# Redesigning a minibinder against alkaline shock protein 23

The binder covered a mixed surface on alkaline shock protein 23 from Anaerococcus: a helical stretch rich in hydrophobic side chains, beside more polar loops and strands.

Target sequence: MDRIENKEIQAEYANEVSEYTINDNVIAKIAKKVLTKTDGILELKKNVFSSIADNFTDGENTSGISIDVDDAKNAVVHTKIILEYGKKAQEVFASLDRNIKKEVYSLTGINVQAVKAEIVDVLTKEEYEEKNSKDKEDK

Starting binder, 85 residues: SSFLNLSGREQFRINRAAIYKELAEAKTPAEKDEFRNNALEFIKWFEQNRHKIKSPENLLGLEMTVALAKELVAEREAEKAAANQ

In silico complex, binder last:
């Protein structure tokens, strides 16, 4: 587009701003990486669809995490986790909450207003590995 | 991996079996809604990522799997509509 310098064209573009937006999926992906690094959390519950997609994405899908963004652009992270037996839920959650908020803000500038975790099971590592082996066998 | 060496139709057959196995495990309305939501996220993932799938057989297998996912979403929506009458 040729640059035409006249008052009307410049006025028409005067309110244009360079900007970007962050898809909720990006927030979920960052939260997933924090979850996988959090001591006391056994791998998030996978579903059949995320397992199918993993064949093509090296395991980066975000199952078990959902993001609500309100009108004020504050994010709420919802997640379902399996607690490792012998770990203190409050300590595990406090670490998760702090680290999700920190990492999302550091990478995106988005404020995670709340992290809401549902502990859906408590398993030993042995029980978790048995459950994962059965799921992989396609019975 | 050996899965990606299969034809698209074999990939779909494996995917379909796994999908129906998990569907059968969804007993409560909340579990059925979670399954539907997971299917919706998968459909969205495919639309965003289909351009990265270079193998024609992989694309065929995924397209057939996404078609099944869409059918299952529609079935759940119809089931919910009937239950709310």

At the outset, the binder's three helices gathered around target V48, F49, I52 and F56. Every structure and binding outcome here was computed, with no experimental measurement behind it. Each candidate was made from the baseline, the best design up to that point, and its replacements were carried forward only where stated.

## Helix 2 and its neighbors

The first candidate changed N to R at position 37 and E to M at position 41, where neither helix 2 residue had steady target contact. The change increased predicted affinity and became the baseline. R37 lay against target D68 and hydrogen-bonded to H78, M41 met target N25 and S66, and binder K44 gained a salt bridge to target D24. Together the replacements probably extended the interface onto the strands.

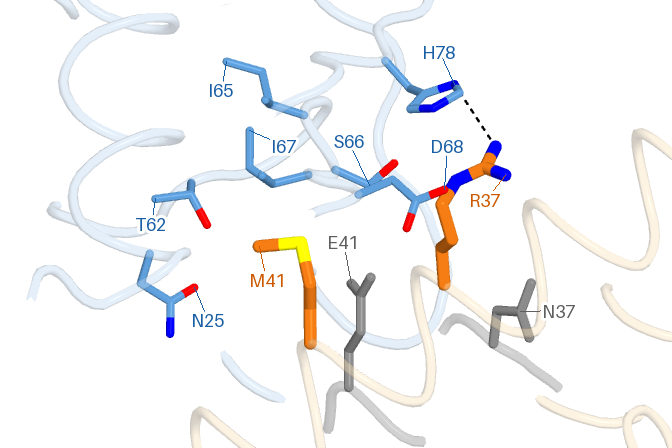
N to R at position 37 and E to M at position 41 (old side chains gray, new orange), with target N25, S66, D68 and H78 in blue. Each close-up shows one of several predicted models, with close polar atoms joined by dashes; the text goes by what most predictions agree on, which may be fewer bonds.

Next came A to Y at position 39 and F to I at position 42. Both old residues touched target F49, and F42 also reached I52 and A53. The model indicated a weaker interface. Y39 only grazed target V48, I42 kept just F49, and binder I19 and F35 lost F49. The pair may have distorted the pocket around that ring.

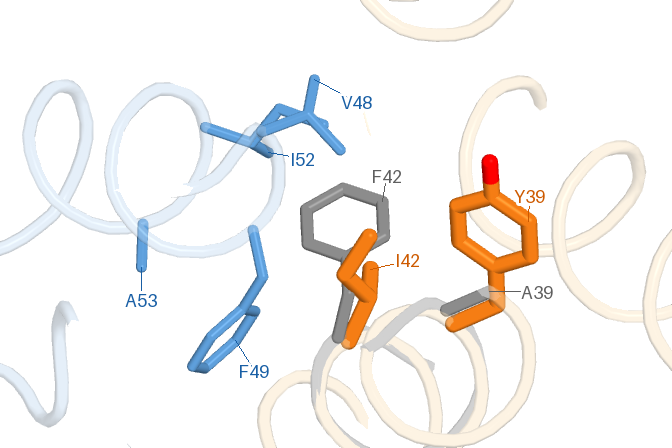
A to Y at position 39 and F to I at position 42, with target V48, F49, I52 and A53.

M to Q at position 41, which touched target N25 and S66, accompanied G to F at position 61, a helix 3 site without steady contact. The replacements spared predicted affinity. Q41 only brushed target T62 and I65, while F61 settled against I52 and F56, so gains and losses may have cancelled.

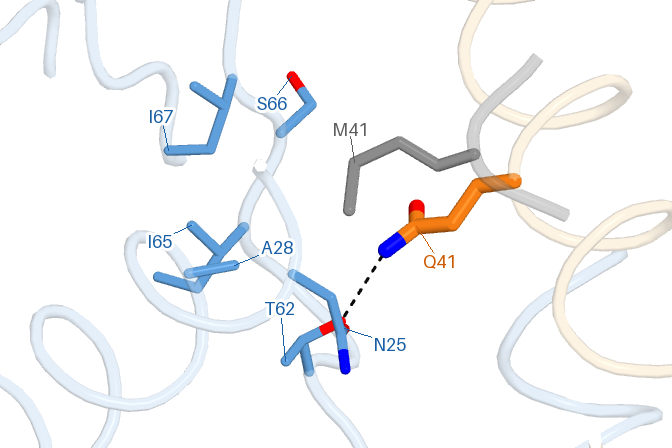
M to Q at position 41, with target N25, T62, I65 and S66.

## Helix 1 and the target's hydrophobic helix

L to S at position 4 came with I to Y at position 19. Loop residue L4 had rested on target F56, and I19 in helix 1 on V48, F49 and I52. Computed affinity decreased. Y19 kept the same partners, but S4 had none. Either lost loop packing or the bulkier ring could have been responsible.

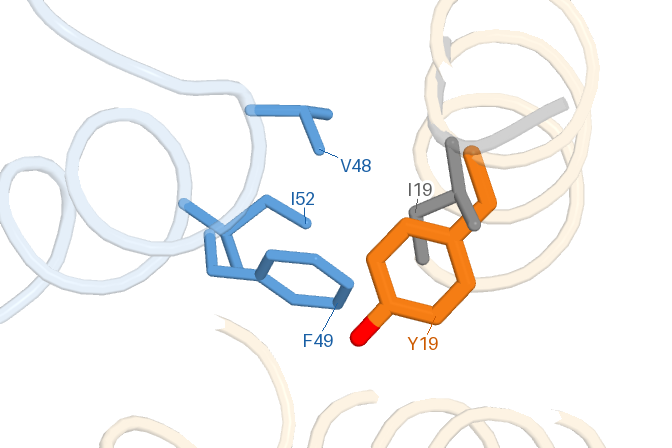
I to Y at position 19, with target V48, F49 and I52.

Another candidate combined I to W at position 19, L to H at position 62 and T to K at position 65. I19 touched target V48, F49 and I52; in helix 3, L62 touched target F56 and T65 grazed I52. The modelled interface weakened. Each position kept its partners, although binder F3 and L4 left target F56. Added bulk or polarity may have suited this hydrophobic patch poorly.

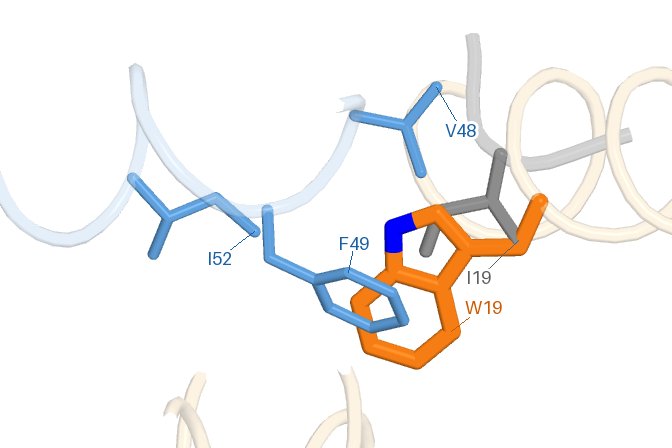
I to W at position 19, with target V48, F49 and I52.

## Helices 2 and 3, from target F49 to the strands

N to T at position 38 was paired with W to I at position 45. N38 had contacted target N47 and F49, and W45 target A53, F56 and T57. Predicted affinity was spared. T38 kept N47, and I45 met target N25 and F56. Binder F42, F46 and N49 took up F56 as F3 and L4 released it, suggesting that neighbors could compensate for the large indole.

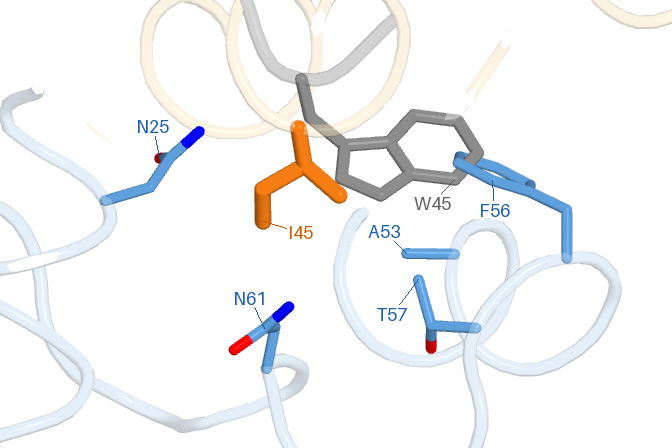
W to I at position 45, with target N25, A53, F56 and T57.

A to S at position 69 altered a helix 3 residue lying against target F49. The change did not appreciably alter computed affinity. S69 only skimmed the ring, so this contact was probably peripheral.

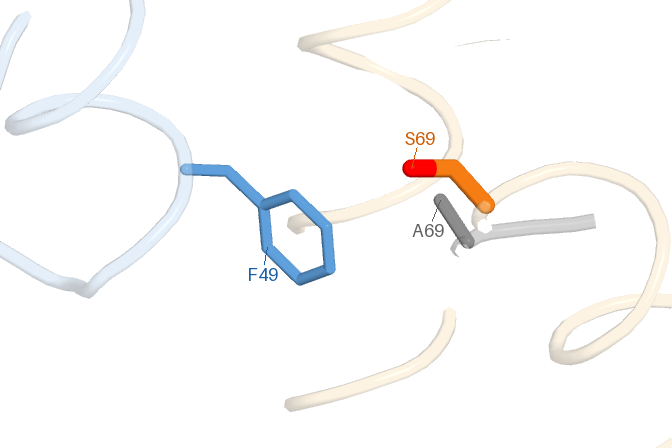
A to S at position 69, with target F49.

E to Q at position 34 replaced the salt-bridge partner of target K80. According to the model, the interface weakened. Q34 made only glancing contact with target S66 and K80. Because glutamine is similar in size but neutral, this single replacement pointed to the charge as the useful feature.

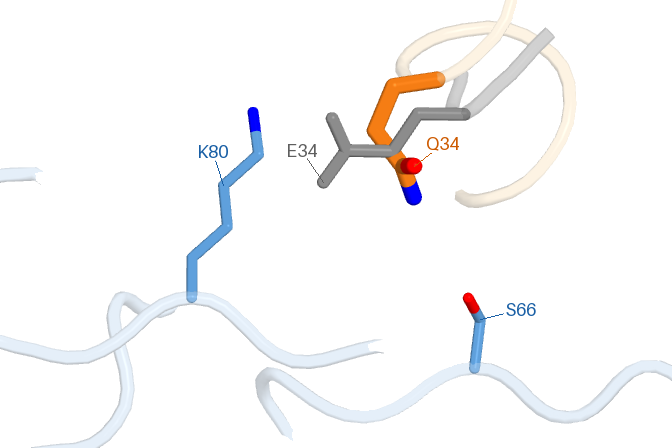
E to Q at position 34, with target S66 and K80.

F to D at position 35, R to V at position 37 and K to N at position 44 came together. The old residues had engaged target F49, D68 with H78, and D24, respectively. The replacements compromised predicted affinity. Each new side chain made only marginal contact. Lost polar bonds and a carboxylate beside target F49 were both plausible causes, and could not be separated.

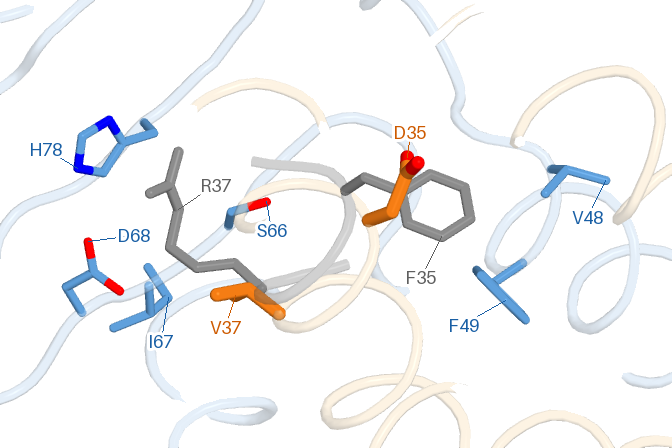
F to D at position 35 and R to V at position 37, with target F49, S66, D68 and H78.

## Helix 2 and the target's loops

W to D at position 45 exchanged the ring lying on target A53, F56 and T57 for a short acid. The change increased predicted affinity and entered the baseline. D45 hydrogen-bonded to target N25 and T62 and touched N61, although binder R37 lost its hydrogen bond to target H78. Since isoleucine here had brought no gain in its pairing, the benefit probably came from the new polar bonds more than from smaller size.

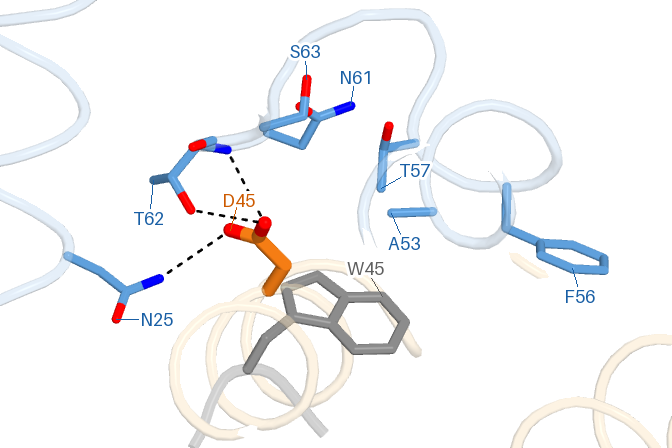
W to D at position 45, with target N25, F56, N61 and T62.

R to N at position 37 was combined with M to Q at position 41. In this baseline, R37 engaged target S66 and H78 and formed a salt bridge with D68, while M41 touched target T62 and S66. The modelled interface weakened. N37 had no steady contact, Q41 hydrogen-bonded to T62, and binder D45 lost its bond to target N25. Q41 had been tolerated in another pairing, making the missing arginine the likelier cause.

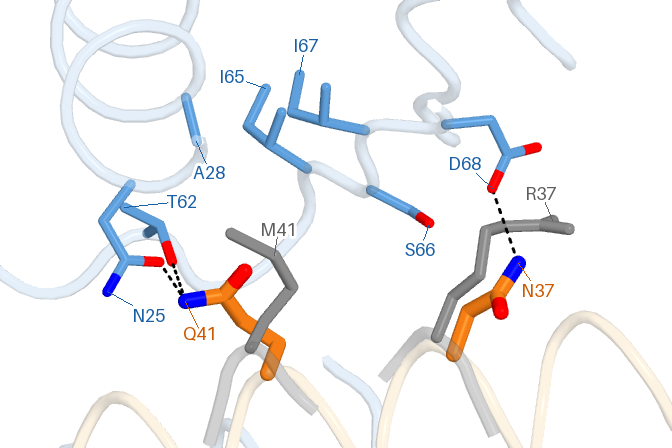
R to N at position 37 and M to Q at position 41, with target N25, T62, S66 and D68.

## Around target F49, I52 and F56

N to I at position 15, which touched target I52, came with R to K at position 36, which had no steady partner. The pair compromised computed affinity. I15 reached both I52 and F56, K36 stayed unengaged, and binder D45 lost its hydrogen bond to target N25. The contacts did not clearly explain the result.

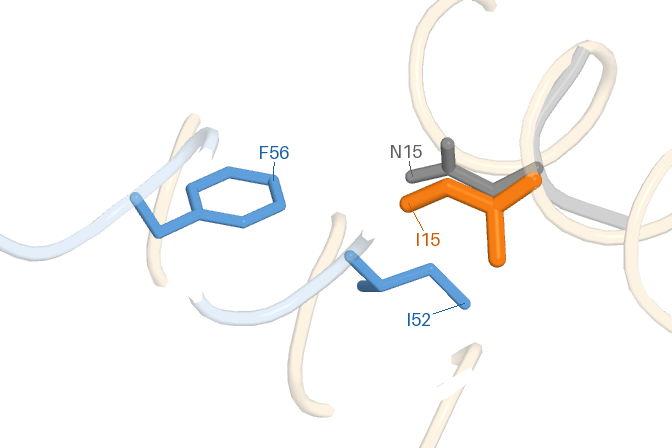
N to I at position 15, with target I52 and F56.

Q to L at position 11 accompanied I to F at position 53. Q11 had grazed target F56, and loop residue I53 had no steady contact in this baseline. Predicted affinity was essentially unaltered. L11 made no lasting contact, and F53 met target F56 while binder L4 and N58 lost it, apparently an even exchange.

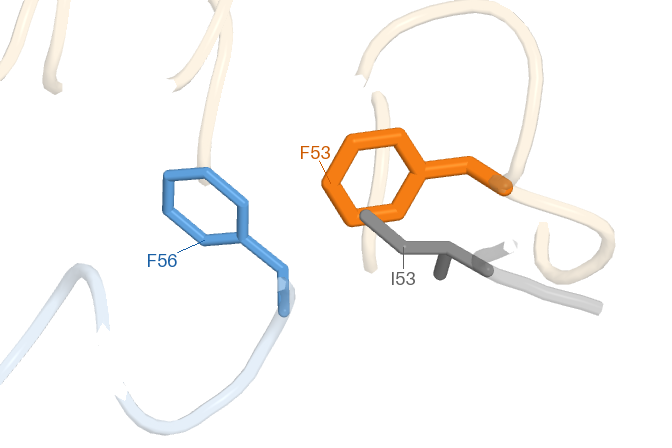
I to F at position 53, with target F56.

A to F at position 39 enlarged a residue facing target F49. The model indicated a weaker interface. F39 still touched F49, but binder I19 lost target I52 and binder N38 lost target N47. As with the earlier tyrosine, a large ring probably crowded the site.

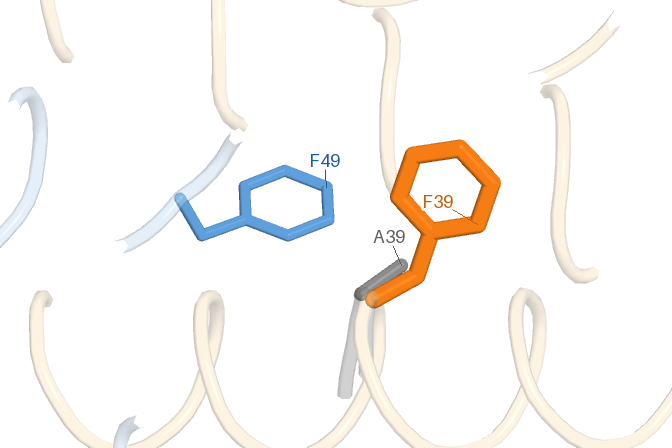
A to F at position 39, with target F49.

## The rim and center of the interface

One candidate joined N to Q at position 15, K to G at position 44 and S to D at position 55. N15 had touched target I52, K44 had paired with target D24 and leaned on N25, and loop residue S55 had no steady contact. The replacements greatly boosted predicted affinity, and all entered the baseline.

Q15 kept I52, G44 only brushed N25, and D55 remained unengaged. Elsewhere, binder M41 gained a backbone hydrogen bond with target N25, R37 regained its bond to target H78, and F42 reached target F56. Removing the lysine may have let helix 2 seat more closely, but no replacement was tested alone.

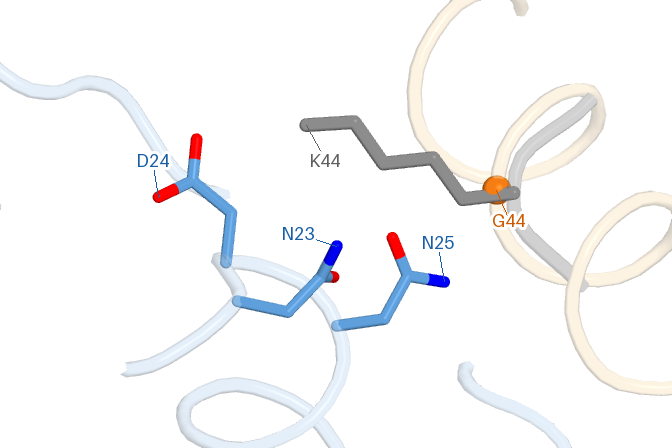
K to G at position 44, with target N23, D24 and N25.

A to S at position 39 came with F to L at position 42. Both old residues touched target F49, and F42 also met I52 and F56. The change left computed affinity about the same. S39 kept F49, and L42 retained the ring's partners while adding target A53. A small residue at 39 and a leucine at 42 apparently preserved the pocket.

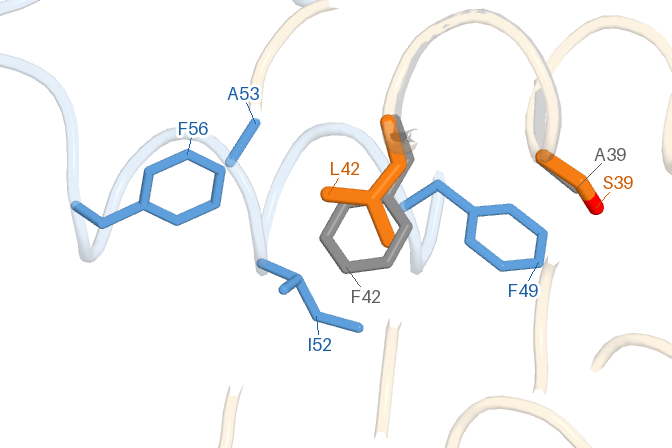
A to S at position 39 and F to L at position 42, with target F49, I52, A53 and F56.

E to H at position 34 and L to Y at position 62 replaced partners of target K80 and F56, respectively. The modelled interface weakened. H34 touched K80 without a salt bridge, Y62 reached target F56 and T57, and binder R37 lost its hydrogen bonds to target S66 and H78. Lost charge fitted the earlier Q34 result, though the tyrosine may have contributed.

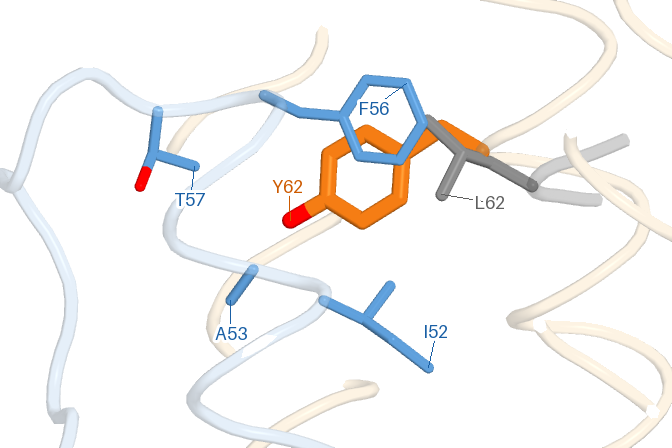
L to Y at position 62, with target I52, A53, F56 and T57.

## The whole interface

The best design carried Q15, R37, M41, G44, D45 and D55. It was predicted to bind far better than the starting binder, with a confidently modelled interface.

Final sequence: SSFLNLSGREQFRIQRAAIYKELAEAKTPAEKDEFRRNALMFIGDFEQNRHKIKDPENLLGLEMTVALAKELVAEREAEKAAANQ

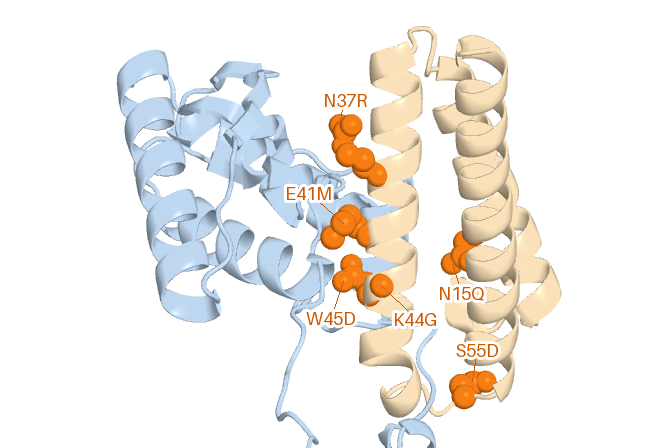
The final complex, with the target pale blue, the binder pale orange and side chains that differ from the start as orange spheres.

The predictions favored a hydrophobic cradle for target V48, F49, I52 and F56, built from binder I19, F35, F42 and L62 with a small residue at 39. Serine at 39 with leucine at 42 was tolerated. Along helix 2, they favored an acid at 34 for target K80, arginine at 37 for target S66, D68 and H78, and aspartate at 45 for target N25 and T62. Methionine at 41 and glycine at 44 accompanied gains, though their separate contributions remained unresolved.

The predictions argued against aromatic rings at 39 and against removing the charge at 34. Less certainly, because these replacements came in combinations, they also disfavored large rings at 19, an acid at 35, short side chains at 37 and polar rings at 62.